# Tuning a nanobody against a DUF4279 domain-containing protein

The target is a DUF4279 domain-containing protein: MNKTKVKVEFVIVGDEFNPGLVTEKLQINPNEYWVKGDDIKGRNIKRKDSCWIIGTEYEESSDINNQIIKVLNKIQDKKSNLCELGEYFNLEYILLIIINIEENEKPAIYFENEVIQFMNDIKGKIDIDLYIF

The starting binder is a 123-residue nanobody: EVQLVESGGGVVQPGGSLRLSCAASGFTLSDFDMYWYRQAAGIERELIAAILPNGDTKYVDSVKGRFTISRDNSENTMYLQMNSLRAEDTGLYYCARFNPRAKILKGLDGAIWGQGTLVTVSS

The two are predicted to dock like this:
Amino acid sequence: MNKTKVKVEFVIVGDEFNPGLVTEKLQINPNEYWVKGDDIKGRNIKRKDSCWIIGTEYEESSDINNQIIKVLNKIQDKKSNLCELGEYFNLEYILLIIINIEENEKPAIYFENEVIQFMNDIKGKIDIDLYIF
Amino acid sequence: EVQLVESGGGVVQPGGSLRLSCAASGFTLSDFDMYWYRQAAGIERELIAAILPNGDTKYVDSVKGRFTISRDNSENTMYLQMNSLRAEDTGLYYCARFNPRAKILKGLDGAIWGQGTLVTVSS
Repeated sequence: MNKTKVKVEFVIVGDEFNPGLVTEKLQINPNEYWVKGDDIKGRNIKRKDSCWIIGTEYEESSDINNQIIKVLNKIQDKKSNLCELGEYFNLEYILLIIINIEENEKPAIYFENEVIQFMNDIKGKIDIDLYIF
Repeated sequence: EVQLVESGGGVVQPGGSLRLSCAASGFTLSDFDMYWYRQAAGIERELIAAILPNGDTKYVDSVKGRFTISRDNSENTMYLQMNSLRAEDTGLYYCARFNPRAKILKGLDGAIWGQGTLVTVSS
């Protein structure tokens, strides 16, 4: 049984954009969103940027691409829209990959050309956080 | 201001037990992945255990079966119960909260560490 878990999120962040416009333009409901100035739950501070996020839950995985493809499939035909939104609102795009390695069961970590090309075309970043148990 | 404060460290004989506490202030502990790390002299900090918001726990092999991580949400405190202690468990024990999104979102604290509590296992 593979106890190593992977979670992948596609994060759109910007200063004062309206996440509802992203939802409308992409025709994708986000898992999470907020606007600059919203309260942060459990803290007496406010959001300093606006955000729109889709992603997976933590899933057992032997290959990070299993989770990346679930996210990419949702946005792969939205490249033009993402480019337009990013230019108009000065948005950043980040593919955030969180890996909890357990019992020395290392997943395959590599990027298919399709992923590399997509992220490059929207001027996005890929960010990996590893936790080794 | 966010803060983590460890306590409960001390000197114990091999085979003994200790319970460490990590009191959190400035945030709700159960909303975050929370971690215990330890650091022996001359070695980098090593991850030893985690507790997730849903209550799931994770352990490295060297402590499985001997250490138990838990939390008390009403006290906003995380615990590490350490049993069957060995000389190699000697070190400075830290609790930590990481936020993977802090690198991409403004106004979030990234890594929050406590000051540590010393555990010495000696005969």

The site lies mostly on the target's strands, where hydrophobic residues such as Val13, Ile94 and Leu96 mix with acidic ones such as Glu9, Asp127 and Asp129. A target loop adds the basic Lys41 and Arg43. The nanobody's CDR3 loop covers much of this surface, while CDR1, CDR2 and the framework gather around the target's C-terminal Phe133.

All structures here are predictions, and every outcome is computed from them rather than measured. Residues are numbered sequentially along each chain, without an antibody numbering scheme. Each mutant is built on the best design so far, called the template.

## Lysine in place of Phe98

The binder's Phe98, in CDR3, rests against the target's Tyr131. With lysine here, the mutant scores about level with the template, which stays as it is.

Lys98 still lies against that tyrosine, and the binder's Pro100 picks up a contact with the target's Asp129. Lysine's long hydrocarbon stem may be an adequate stand-in for the ring.

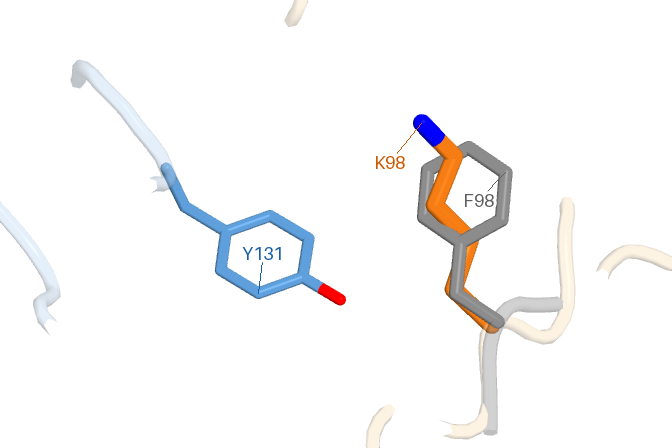
Lysine in place of Phe98 beside the target's Tyr131, with the old side chain gray, the new one orange and target residues blue. The close-ups each come from a single predicted structure, whose polar contacts are dashed; a bond that most other predictions lack is treated as absent in the text.

## Aspartate in place of Leu108

Leu108 in CDR3 only grazes the target's Ile40 and Arg47. Aspartate in its place leaves predicted binding essentially unchanged and is not adopted.

Asp108 forms salt bridges with the target's Arg43 and Arg47. However, the binder's Asp109 loses its bridge to Arg43, and the binder's Lys103 lets go of the target's Asp129. The new charge pairs may simply offset the lost ones.

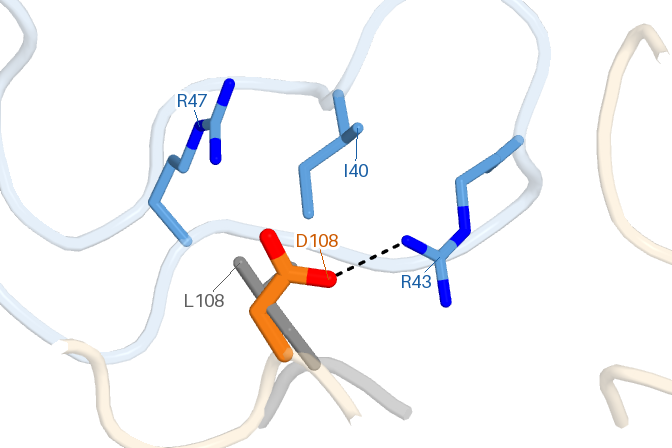
Aspartate in place of Leu108, with the target's Ile40, Arg43 and Arg47.

## Leucine in place of Asp33

Asp33 in CDR1 makes light contact with the target's Tyr58. Substituting leucine, similar in shape but nonpolar, brings a predicted loss, so the aspartate stays.

The mutant cannot be placed reliably on the target. This position may need a polar group, though the faint original contact does not explain the result.

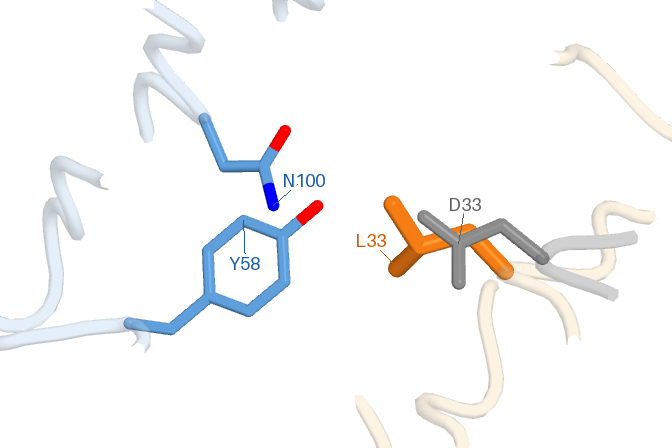
Leucine in place of Asp33, with the target's Tyr58 and Asn100.

## Glutamate in place of Gly26, leucine in place of Tyr35, tyrosine in place of Phe98

In CDR1, Gly26 brushes the target's Gly42 and Arg43, while Tyr35 sits against the target's Tyr131 and Phe133. Phe98 in CDR3 also meets Tyr131. The triple mutant scores below the template and is set aside.

No dependable binding pose emerges. Removing the Tyr35 ring from an aromatic cluster is a plausible cost, but any of the three substitutions could be responsible.

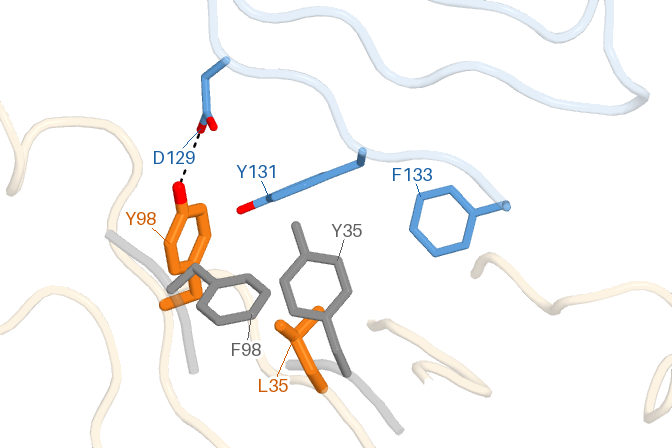
Tyrosine in place of Phe98 and leucine in place of Tyr35, with the target's Asp129, Tyr131 and Phe133.

## Tryptophan in place of Ile104, aspartate in place of Leu108

Both substitutions fall in CDR3, where Ile104 nestles against the target's Val11 and Ile94, and Leu108 skims the target's Ile40 and Arg47. Predicted binding is stronger, and this mutant becomes the template.

Trp104 keeps the Ile94 contact, extends to the target's Lys125 and Asp127, and hydrogen-bonds to that aspartate. Asp108 finds no consistent partner. The binder's Leu52 and Pro100 now touch the target's Tyr58 and Asp129, respectively, while its Lys103 loses the bridge to Asp129.

Since Asp108 alone makes little difference, tryptophan probably drives the gain. Its broad ring and NH donor seem suited to a spot where hydrophobic surface meets a carboxylate.

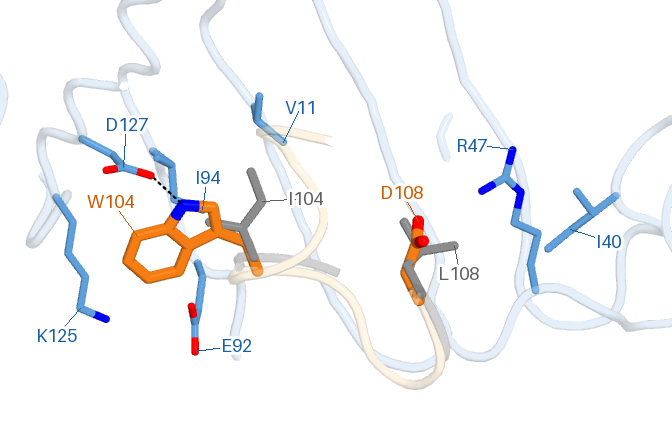
Tryptophan in place of Ile104 and aspartate in place of Leu108, with target residues including Arg47, Ile94, Lys125 and Asp127.

## Lysine in place of Leu105

Leu105 in CDR3 lies against the target's Val13 and Trp34. Lysine here produces a large predicted loss, and the template keeps its leucine.

The mutant's position on the target is uncertain. A likely reason is the cost of pulling a charged group out of water and onto a hydrophobic patch.

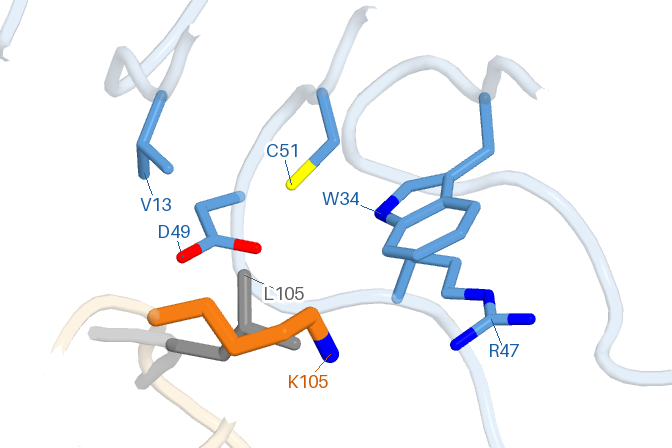
Lysine in place of Leu105, with target residues including Val13, Trp34 and Cys51.

## Glutamine in place of Trp104

The binder's Trp104 spans the target's Ile94, Lys125 and Asp127. Glutamine can also donate a hydrogen bond, but has no ring. This mutant scores far below the template, so tryptophan stays.

Gln104 touches Ile94 and hydrogen-bonds to Lys125, but no longer engages Asp127. The binder's Leu52 and Pro100 lose their recently gained contacts, although its Lys103 again bridges to the target's Asp129. Hydrogen bonding alone apparently cannot replace the indole's size and shape.

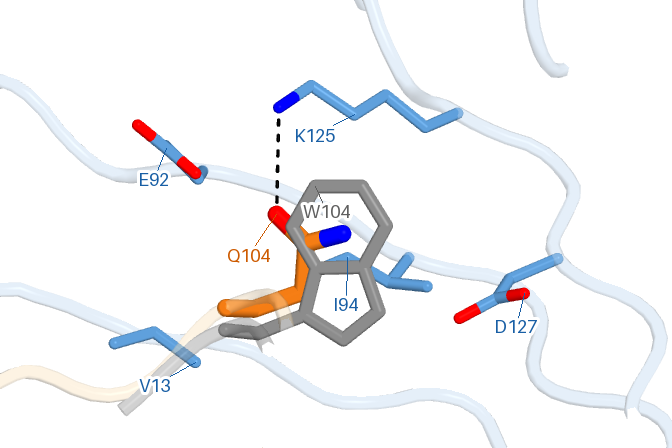
Glutamine in place of Trp104, with target residues including Ile94, Lys125 and Asp127.

## Tyrosine in place of Lys103, arginine in place of Trp104

These CDR3 neighbors both hold the target's Asp127, Lys103 by a salt bridge and Trp104 by a hydrogen bond. The substitutions reverse the order of positive charge and aromatic ring. Predicted binding is much weaker, and neither is kept.

There is no trustworthy pose to inspect. Charge and ring do not appear interchangeable, though the two substitutions' effects cannot be separated.

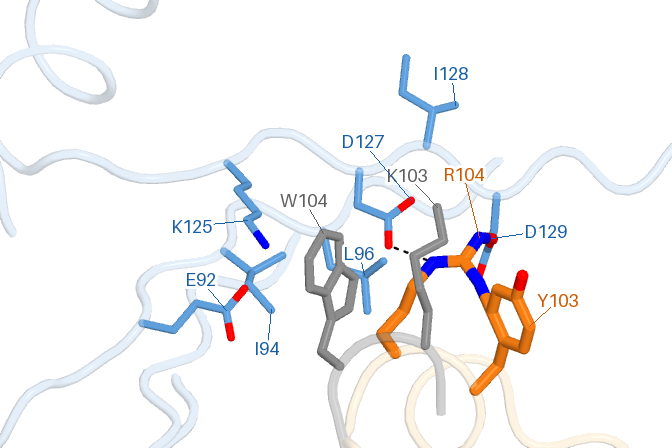
Tyrosine in place of Lys103 and arginine in place of Trp104, with target residues including Ile94, Lys125 and Asp127.

## Arginine in place of Lys103, leucine in place of Trp104

This pair preserves the positive charge of the binder's Lys103, facing the target's Asp127, and the hydrophobic character of its Trp104, over the target's Ile94. The result is a large predicted loss, leaving the template unchanged.

Arg103 retains the salt bridge. Leu104 contacts the target's Val11 and Ile94, as the original isoleucine does, but misses Lys125 and Asp127. Farther off, the binder loses contacts with the target's Arg43 and Tyr58, and its Asp61 approaches the target's like-charged Glu103. Losing tryptophan is the likelier cause, though arginine may contribute.

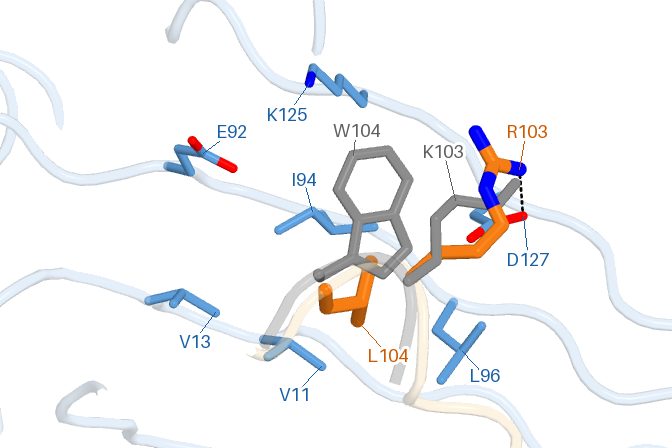
Arginine in place of Lys103 and leucine in place of Trp104, with target residues including Val11, Ile94 and Asp127.

## Lysine in place of Phe98, alongside Trp104 and Asp108

The binder's Phe98 still leans on the target's Tyr131, but the CDR3 around it now differs. Here lysine scores above the template and is carried forward.

Lys98 itself hardly reaches Tyr131. The framework's Leu47 gains contact with that ring, and CDR1's Asp31 forms a salt bridge with the target's Lys41. The benefit may therefore be indirect, and it shows that a substitution can be neutral in one background and useful in another.

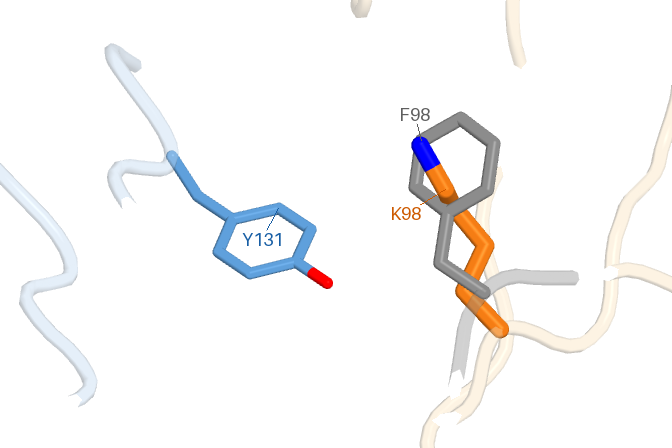
Lysine in place of Phe98, with the target's Tyr131.

## Arginine in place of Lys98

The binder's Lys98 has only a glancing contact with the target's Tyr131. Arginine offers the same charge with more hydrogen-bond donors. Predicted binding is weaker, so lysine remains.

Arg98 looks well connected: it lies against Tyr131, hydrogen-bonds to the target's Asn100, and engages the target's Asp129 through both a salt bridge and a backbone hydrogen bond. The binder's Tyr35 gains the target's Phe133, while its Lys58 loses Asn100. These contacts do not explain the loss, a reminder that a busier interface need not score higher.

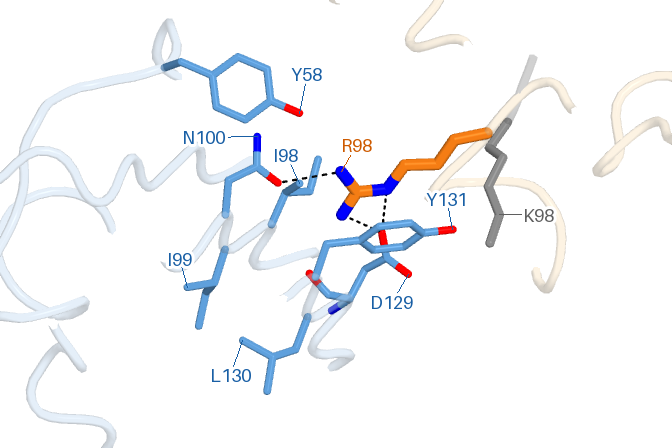
Arginine in place of Lys98, with target residues including Asn100, Asp129 and Tyr131.

## Leucine in place of Asp31, aspartates in place of Phe32 and Ala111

Asp31 in CDR1 pairs with the target's Lys41, while Phe32 in CDR1 and Ala111 in CDR3 have no lasting target contact. Together the substitutions give a predicted gain, and all three enter the template.

Leu31 stays against Lys41 without the salt bridge, Asp32 forms one with the target's Arg43, and Asp111 remains unengaged. The binder's Thr28 now hydrogen-bonds to the backbone of the target's Gly42, and its Lys98 settles onto the target's Tyr131, though its Val2 leaves Arg43. A closer fit between CDR1 and the basic loop is plausible, but no single substitution can take the credit.

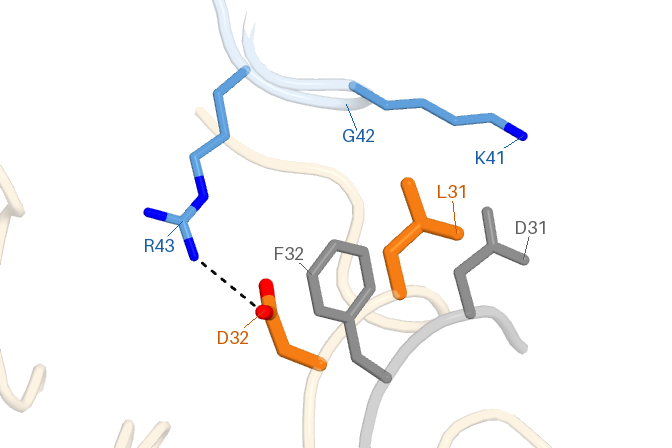
Leucine in place of Asp31 and aspartate in place of Phe32, with the target's Lys41, Gly42 and Arg43.

## Aspartate in place of Leu31, histidine in place of Pro100, leucine in place of Trp104

The binder's Leu31 touches the target's Lys41. In CDR3, Pro100 covers the target's Leu96, Ile98 and Asp129, and Trp104 covers its Ile94, Lys125 and Asp127. The mutant scores far below the template and is dropped.

Asp31 scarcely meets Lys41. His100 hydrogen-bonds to the target's Asp129 and Tyr131 but leaves Leu96, and Leu104 retains only Ile94. The outcome fits the earlier costs of removing tryptophan, although the other substitutions may share the blame.

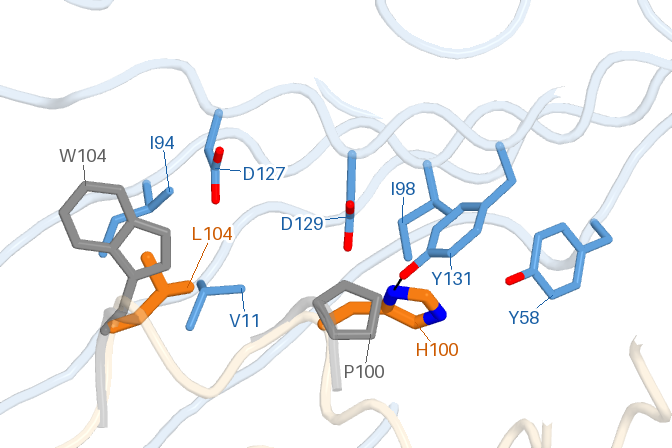
Histidine in place of Pro100 and leucine in place of Trp104, with target residues including Ile94, Ile98, Asp129 and Tyr131.

## Glutamate in place of Arg101

Arg101 in CDR3 forms salt bridges with the target's Glu9 and Glu32 and lies along its Ile53. Reversing the charge makes predicted binding much weaker, so arginine is retained.

The prediction settles on no convincing arrangement. Glutamate would presumably turn attraction to those acidic residues into repulsion.

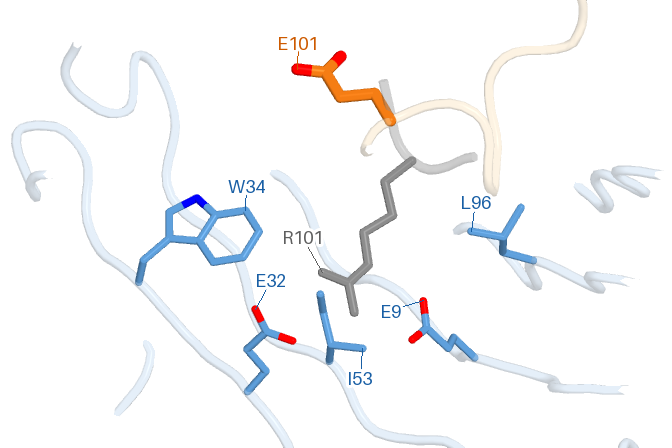
Glutamate in place of Arg101, laid onto the earlier design's pose, with target residues including Glu9, Glu32 and Ile53.

## Aspartate in place of Leu31, tyrosine in place of Asp32, leucine in place of Trp104

The binder's Leu31 and Asp32 hold the target's Lys41 and Arg43, respectively, while its Trp104 reaches from the target's Ile94 to Asp127. A large predicted loss follows, and the template stands.

The modelled complex is too uncertain for its contacts to be read. Giving up both a CDR1 salt bridge and the indole may loosen separate parts of the interface at once.

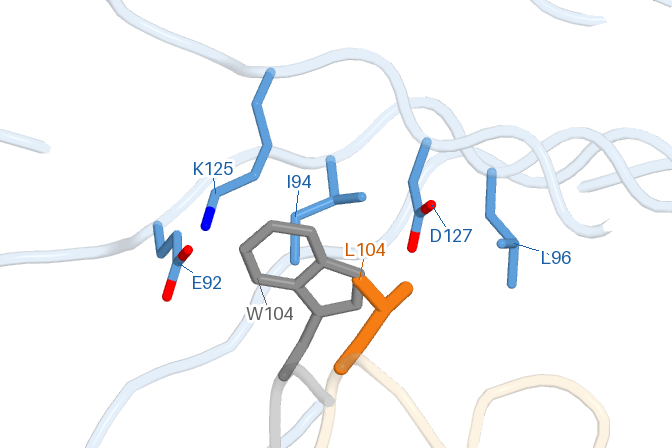
Leucine in place of Trp104, with target residues including Ile94, Lys125 and Asp127.

## Glutamate in place of Gly107

Gly107 in CDR3 sits just within reach of the target's Lys48. Glutamate brings neither a clear predicted gain nor a loss, so glycine stays.

Glu107 contacts the target's Ile40, bridges to its Arg47 and hydrogen-bonds to the Lys48 backbone. It also comes near the target's negatively charged Asp49, and the binder's Thr28 loses a hydrogen bond to the target's Gly42. These effects may cancel.

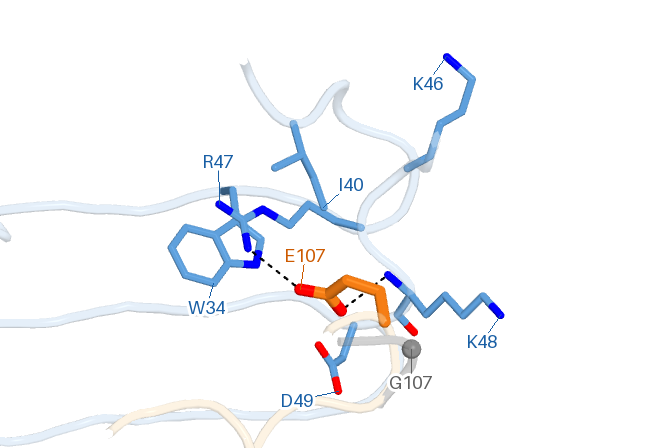
Glutamate in place of Gly107, with target residues including Ile40, Arg47, Lys48 and Asp49.

## The resulting design

The best design overall has this sequence: EVQLVESGGGVVQPGGSLRLSCAASGFTLSLDDMYWYRQAAGIERELIAAILPNGDTKYVDSVKGRFTISRDNSENTMYLQMNSLRAEDTGLYYCARKNPRAKWLKGDDGDIWGQGTLVTVSS

It differs from the start by Leu31, Asp32, Lys98, Trp104, Asp108 and Asp111. It scores far above the starting nanobody, and its interface is predicted with moderate confidence.

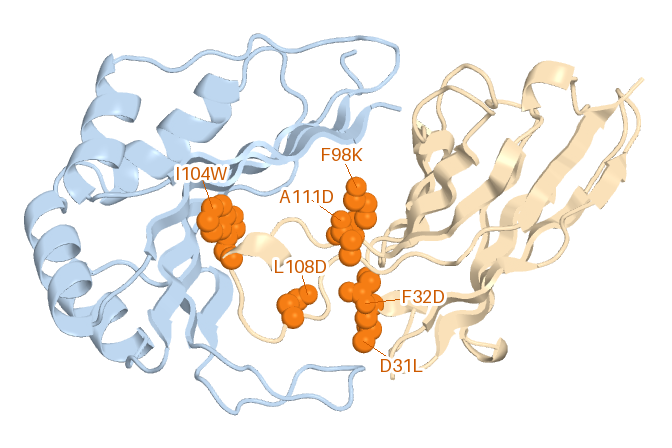
The whole final complex, with the target pale blue, the binder pale orange and side chains that differ from the start as orange spheres.

## What this target wants from a binder

The predictions favor a CDR3 matched to the mixed chemistry of the target's strands. The clearest preferences are arginine at binder position 101 for the target's Glu9 and Glu32, tryptophan at 104 for its Ile94, Lys125 and Asp127, and hydrophobic leucine at 105 for its Val13 and Trp34. The binder's Pro100 and Lys103 also sit in this core, though neither is tested alone. At binder position 98, lysine is favored once Trp104 and Asp108 are present.

Around that core, the favored design offers Asp32 and Asp108 to the target's Arg43, and surrounds the target's Tyr131 and Phe133 with the binder's Tyr35, Leu47, Ala50 and Val60.

On the binder, the predictions argue against an acid at 101, lysine at 105, leucine at 33, arginine at 98 and every tested replacement of Trp104. Extra salt bridges or hydrogen bonds at 98, 107 or 108 bring no predicted gain by themselves, so preserving the core contacts comes first.